Target, a tail protein from a viral metagenome (possibly a single domain of it): MSDWTDTAKRLAAHPRFAWLDGMAVAVGSSSVRLSSVSATAFNRDGLDAPEYPCLTDWATVGVLLGMLHDAAPGMCFDEPDPHAYRCRAGMGSIAFTGVGRWPGTAVALVLLRVWGDAG

Starting design, an 89-residue minibinder: MSRKRRRRERAKREIREAFEEMIREASENITEDEKEFVRSSVDAAVESRNPLGSYYALILMARFLAKKAGKDEEEAVEKIKELIRKLTQ

Modelled complex:
């Protein structure tokens, strides 16, 4: 079990999460790259949806940052130490920071905080 | 093929070529898996219909590779931004 897959599953289960073009995702025992057509189908169909986005994939991280930009436009992302990726976003006077060994983990943690439990 | 499509395909090729050069410059400090992650993500980004996501992916990879190569991160980012402008025109 990878240290990022639990976070990826939490992200995929969030009501505000959507499958989007460009994500690399896990479906069963396989990994696939989503197109706009396949992403639309997975968002619609539920039962055959990917299990989680691949947080180690740079294109997927870009898509997640796009989601974060839409939710909290003042976000930033860096790597202050080797393999210690940091994402930060503010909502008014509150700031959220996510840190992870993988870049997608850092972004996902902030997205989950920005979106909140209610979705 | 229209002039707009030819310009866009040239821009995609230029982006791929820039990233192959940056991968070579960083090669002593990144793993073979990291090289493949970058290549796969560059391919996805240049073909994507999600321009904001593609922009972030390409910029972050440019910083990552420049950092690993011991090169100026902002110079690498500005080079890639210029190529992205060609892709979106």

The site centred on a helical stretch of the target carrying W58, A59, G62, L65, G66 and H69, with M75 and F77 adding hydrophobic surface. Around it lay the charged target residues D21, R33, D57 and E79. The binder met this surface with helix 2, helix 3 and the loop between them. All structures and binding changes described here were computed, and none was measured in an experiment.

## Mutant 1: R49E and L60V

The binder's loop residue R49 hydrogen-bonded through its backbone to target D21, while L60 in helix 3 rested against target W58, L65 and F77. With both replaced, predicted binding was stronger, and this mutant became the running best.

E49 kept the backbone bond and added a hydrogen bond to target S36, despite bringing a like charge near D21. V60 still met W58 and F77 but no longer reached L65, and binder K68 gained a salt bridge to target E79. The new polar contacts may have helped, but neither replacement could be credited alone.

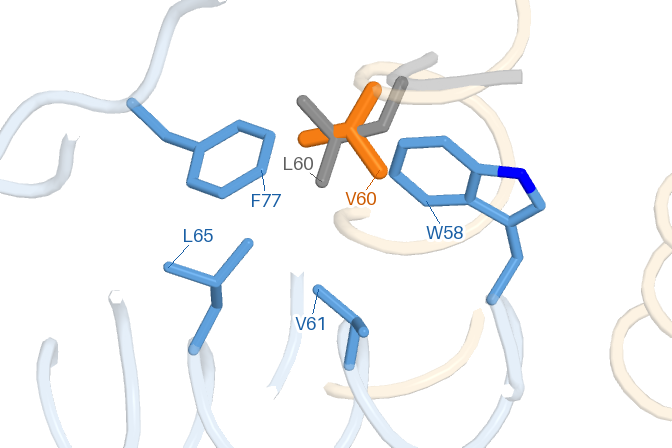
L60V beside target W58, L65 and F77, with the old side chain gray, the new one orange and target residues blue. These views use one predicted model apiece and draw its polar contacts as dashes; the description keeps to bonds found in a majority of the models.

## Mutant 2: E34D and V60L

E34 in helix 2 only grazed target H83, and V60 lay against target W58 and F77. The pair was expected to reduce affinity and was dropped.

D34 made no lasting contact. L60 regained target L65, and the salt bridge to target E79 passed from binder K68 to K67. With the previous mutant, this suggested that valine suited position 60 better than leucine, although E34D could have contributed.

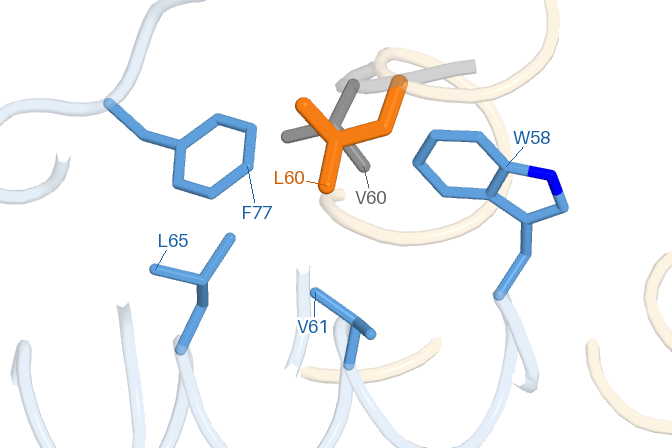
V60L with target W58, L65 and F77.

## Mutant 3: A44L and A57K

A44 in helix 2 leaned on target R33, and A57 in helix 3 lightly brushed target W58, A59 and G62. Predicted binding was far weaker, so the running best stood.

The mutant could not be placed reliably on the target, leaving no new contacts to read. Both replacements enlarged an alanine facing the target, so crowding was a plausible cause.

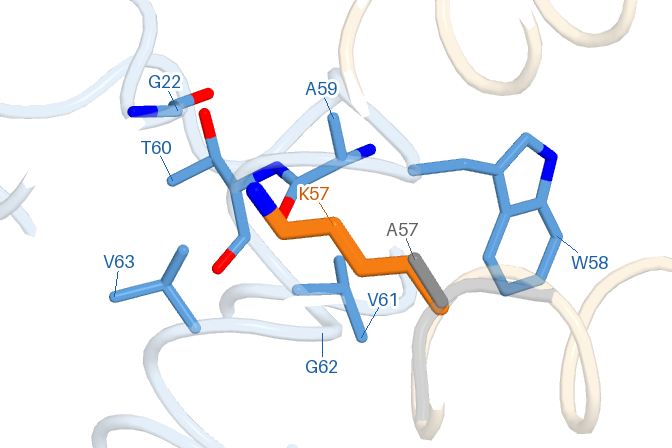
A57K, overlaid on the earlier pose, near target W58, A59 and G62.

## Mutant 4: L52A and K67W

In helix 3, L52 covered target G66 and H69, and K67 hydrogen-bonded to the backbone of target E79. These replacements were expected to reduce affinity sharply and were discarded.

No dependable complex emerged. Alanine probably covered less of the target helix, while tryptophan put an uncharged ring beside an acidic residue. Either could have been responsible.

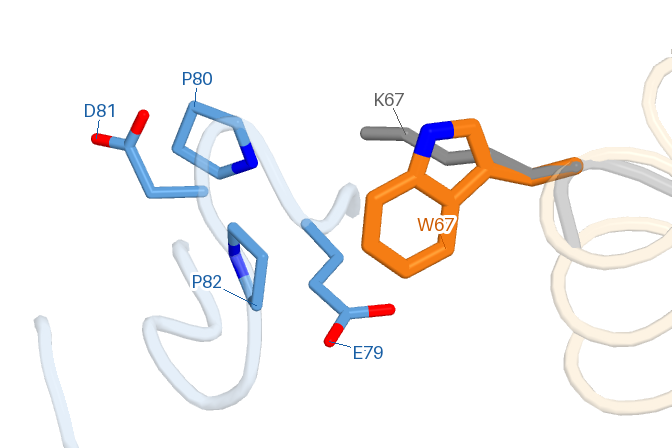
K67W, overlaid on the earlier pose, near target E79 and P82.

## Mutant 5: S40N, S41L and A44D

Within helix 2, S40 and A44 touched target R33, the former only faintly. S41 fitted against target W58 and A59, hydrogen-bonding to their backbone and to D57. Predicted binding became much weaker, and nothing was kept.

The binder's position was uncertain. Leucine could not make the side-chain hydrogen bonds of S41 and needed more room, making it a likely culprit, though the other replacements were not excluded.

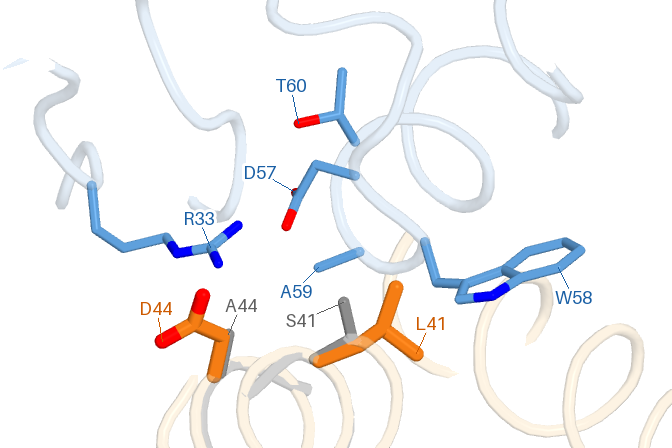
S41L and A44D, overlaid on the earlier pose, with target R33, D57, W58 and A59.

## Mutant 6: Y56F and A57K

Binder Y56 spread over target G62, L65, G66, H69 and M75 and hydrogen-bonded to H69. Its neighbour A57 just reached target W58, A59 and G62. A large reduction in affinity was expected, and the running best was unchanged.

There was no trustworthy arrangement to inspect. A57K had now appeared in two such mutants, hinting that a long, charged side chain did not fit against the target helix.

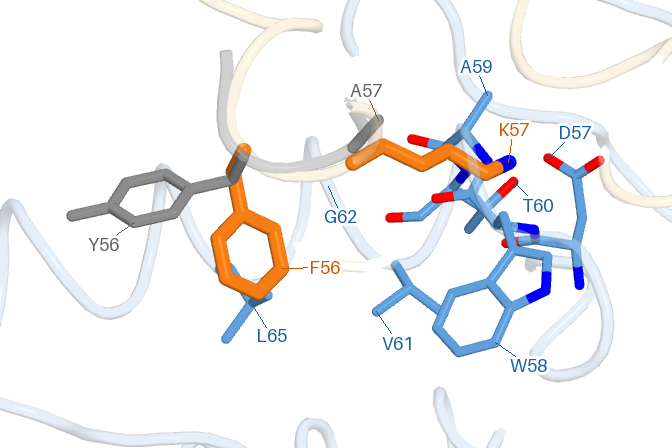
Y56F and A57K, overlaid on the earlier pose, near target W58, A59, G62 and L65.

## Mutant 7: N50F, A57Y and K68R

N50 in the loop lay against target D21 and hydrogen-bonded to its backbone. A57 skimmed the target helix, and K68 formed a salt bridge with target E79. This mutant's predicted binding was far weaker, and it was set aside.

Its docking was unresolved. Arginine preserved the charge at 68, so suspicion fell more on the rings, which removed a polar side chain at 50 and probably overfilled the space at 57.

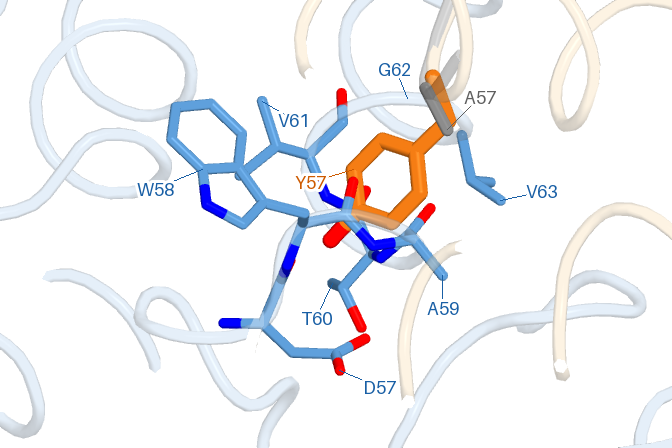
A57Y, overlaid on the earlier pose, near target W58, A59 and G62.

## Mutant 8: E49D and Y56V

Binder E49 hydrogen-bonded to target S36 and, through its backbone, to D21. Y56 covered the target patch around L65, H69 and M75. Shortening both was expected to reduce affinity greatly, and neither change was retained.

No clear binding mode remained. Valine was probably too small to replace the ring, and aspartate may also have fallen short of S36.

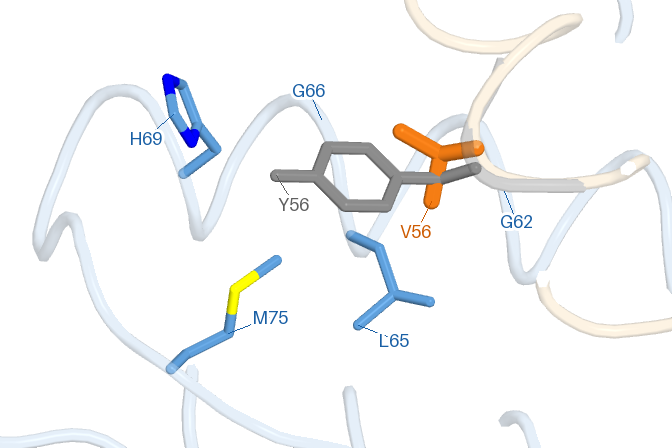
Y56V, overlaid on the earlier pose, with target L65, G66, H69 and M75.

## Mutant 9: E34Q and N50D

Binder E34 had only a glancing contact with target H83, whereas N50 hydrogen-bonded to the backbone of target D21. Predicted binding was much weaker, leaving the running best in place.

The modelled complex was unreliable. N50D seemed the likelier cause, since it exchanged a hydrogen-bond donor for a negative charge near both target D21 and binder E49.

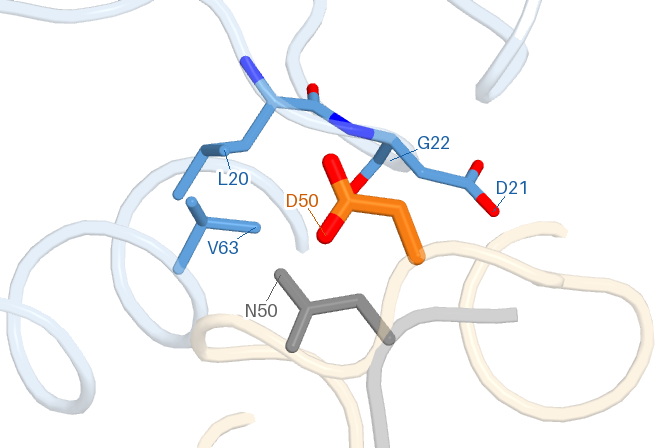
N50D, overlaid on the earlier pose, beside target L20 and D21.

## Mutant 10: S41I, L52F and K67H

Binder S41 bonded to target D57 and the backbone of W58 and A59. L52 rested on target G66 and H69, and K67 reached the backbone of target E79. The combination was expected to reduce affinity severely and was not pursued.

New contacts could not be assigned. As in mutant 5, a larger hydrophobic residue had displaced the hydroxyl at 41, though a bulkier 52 or a shorter, mostly neutral 67 might also have mattered.

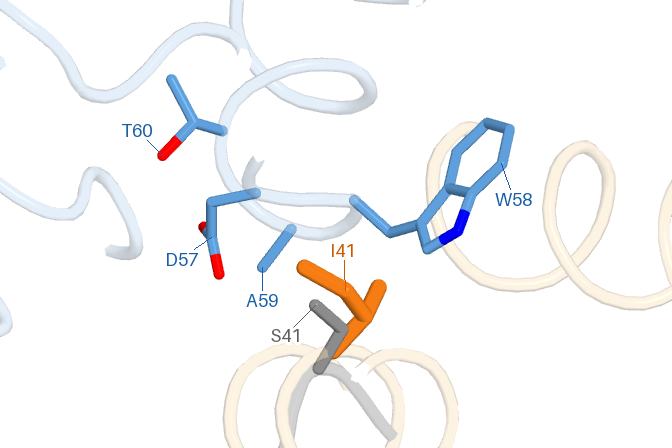
S41I, overlaid on the earlier pose, against target D57, W58 and A59.

## Mutant 11: E49R and F64K

Binder E49 linked the loop to target D21 and S36, and F64 in helix 3 lay against target W58. Far weaker binding was predicted, so both residues stayed.

The mutant found no convincing placement. Because the starting design had docked with arginine at 49, F64K was the stronger suspect, trading an aromatic partner of W58 for a flexible, charged chain.

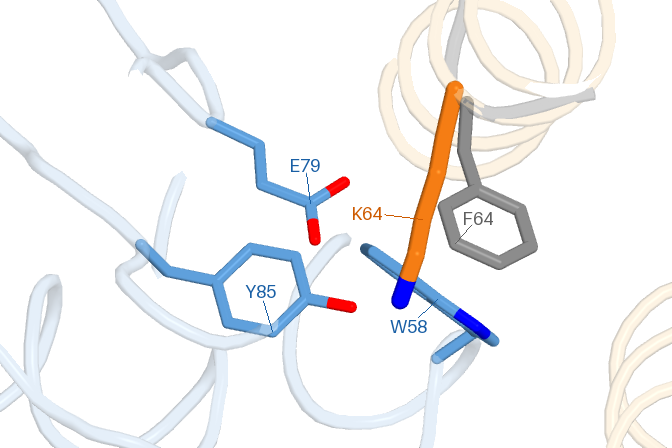
F64K, overlaid on the earlier pose, with target W58, E79 and Y85.

## Mutant 12: E49L, Y56M and K67Q

Binder E49 bonded to target S36 and D21, Y56 covered the patch by target H69, and K67 bonded to the backbone of target E79. Together the replacements were expected to reduce affinity markedly, and they were dropped.

The interface was too uncertain to interpret. The mutant had given up a polar group, a flat ring and a positive charge, and their effects could not be separated.

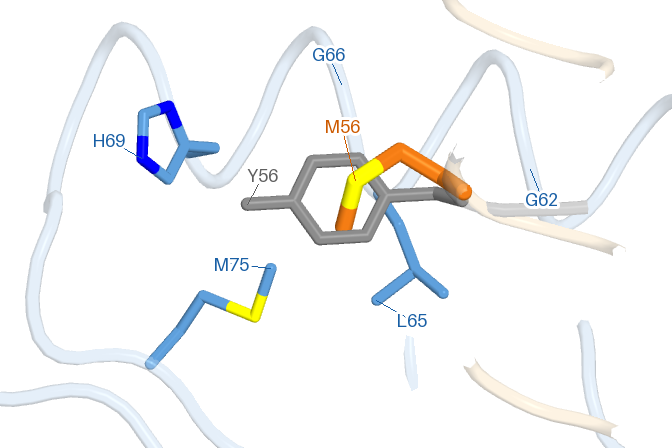
Y56M with target L65, G66, H69 and M75.

## Mutant 13: E34V and Y56V

Binder E34 sat at the margin by target H83, while Y56 lay centrally over target G62, L65, G66, H69 and M75. Predicted binding was far weaker, and the running best held.

Again the complex was ill-defined. Y56V was shared with mutant 8, supporting the idea that this patch needed a broad side chain. Glycines leave an exposed stretch of helix that a ring can cover well.

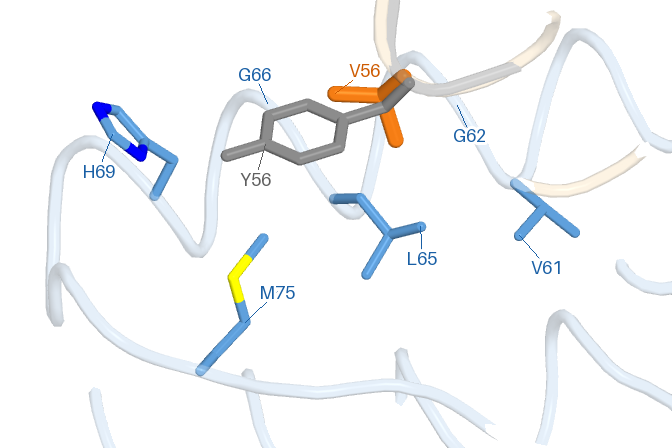
Y56V, overlaid on the earlier pose, near target G62, L65, G66 and H69.

## Mutant 14: E34D and N50A

Binder E34 made marginal contact with target H83, and N50 nestled against target D21, bonding to its backbone. A steep reduction in affinity was expected, so this pair was also discarded.

The binder had no well-defined position. Mutant 2 had still docked with E34D, which pointed toward the loss of the N50 amide as the main problem.

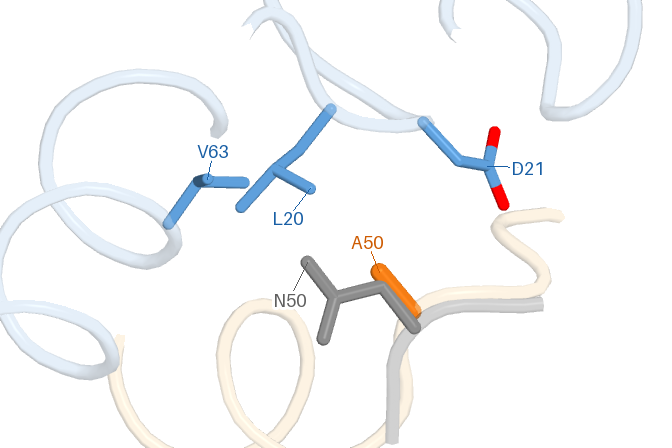
N50A near target L20, D21 and V63.

## Mutant 15: R63E and K68R

In helix 3, R63 had no persistent target contact, and K68 paired with target E79. These replacements were expected to enhance affinity, and both entered the running best.

E63 lightly touched target F77, and R68 kept the salt bridge. Arginine's broad charged group may have held E79 better, but the contacts changed too little to explain the gain. The result did suggest that K68R had not been the main trouble in mutant 7.

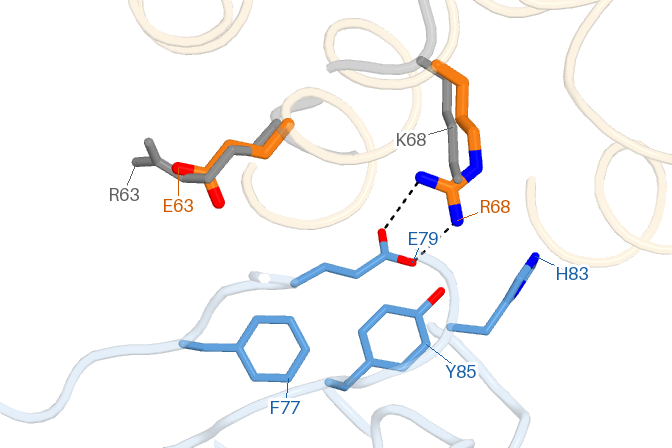
K68R and R63E with target F77, E79, H83 and Y85.

## Mutant 16: F37N, Y56F and K67R

F37 in helix 2 scarcely touched target W58. Binder Y56 covered its patch and bonded to target H69, while K67 bonded to the backbone of target E79. Predicted binding was stronger, and this mutant became the running best.

N37 hydrogen-bonded to the backbone of target T56 and W58. F56 lost the bond to H69 but covered the same residues, and R67 lay along E79 and formed a salt bridge with it. The new polar contacts plausibly drove the gain, though no replacement was isolated. The hydroxyl at 56 appeared dispensable, further implicating A57K in mutant 6.

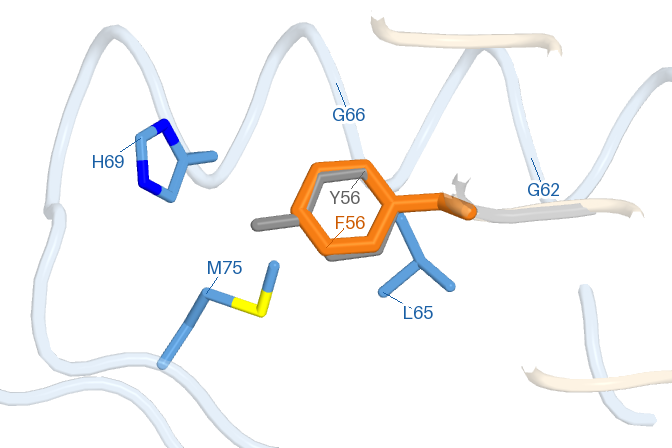
Y56F over target G62, L65, G66, H69 and M75.

## Mutant 17: E49N and F64W

Binder E49 bonded to target S36 and D21 while sitting near D21's like charge, and F64 rested on target W58. Predicted binding was essentially unchanged, and the running best was retained.

N49 kept the backbone bond to D21 and removed the like charge, but lost S36. W64 stayed on W58 and also touched and hydrogen-bonded to target Y85. Gains and losses may have cancelled, or both replacements may have been nearly neutral.

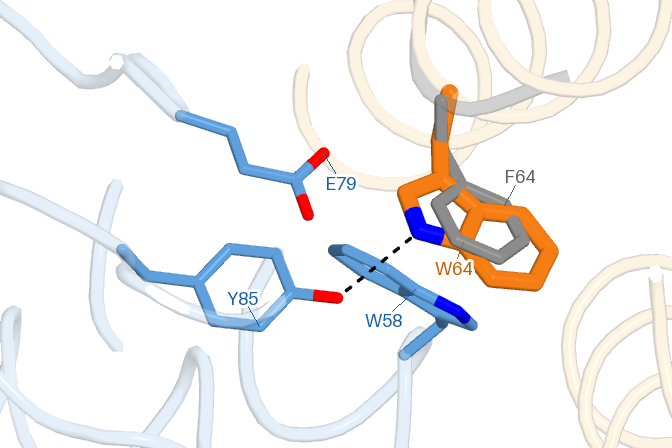
F64W with target W58, E79 and Y85.

## The final design

Mutant 16 was the best overall, carrying F37N, R49E, Y56F, L60V, R63E, K67R and K68R. Its interface was modelled with confidence, and its predicted binding was far stronger than that of the starting design.

Final sequence: MSRKRRRRERAKREIREAFEEMIREASENITEDEKENVRSSVDAAVESENPLGSYFALIVMAEFLARRAGKDEEEAVEKIKELIRKLTQ

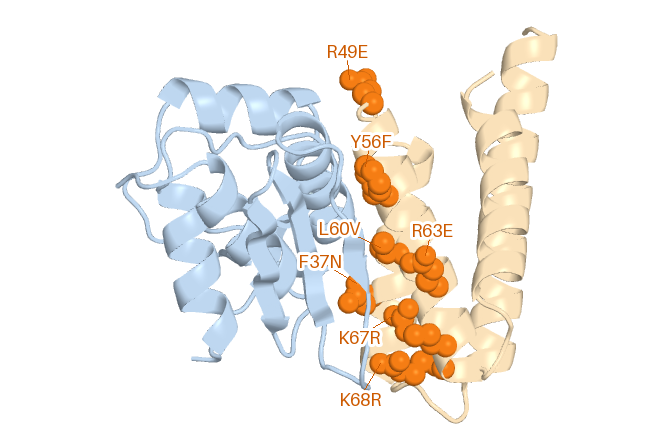
The final complex, with the target pale blue, the binder pale orange and side chains that differ from the start as orange spheres.

## What the target wanted

The predictions favored a hydrophobic face on binder helix 3. It placed an aromatic ring at 56 over target G62, L65, G66, H69 and M75, with leucine at 52 beside it. Valine at 60, methionine at 61 and an aromatic residue at 64 gathered around target W58.

Around that face, they favored compact polar residues: N37 and S41 for the target backbone around W58, and N50 for the backbone of target D21. Binder S40 and A44 met target R33, S48 bonded to D21, and arginines at 67 and 68 paired with target E79. Position 49 accepted several polar side chains, its bond to D21 coming from the backbone.

The changes to avoid, on these predictions, were enlarging binder A44 or A57, putting hydrophobic bulk at 41, replacing N50, losing the ring at 56 or 64, and removing the positive charge at 67. Each was tested alongside other replacements, so the inferences were firmest where the pattern recurred, as at 41, 50, 56 and 57.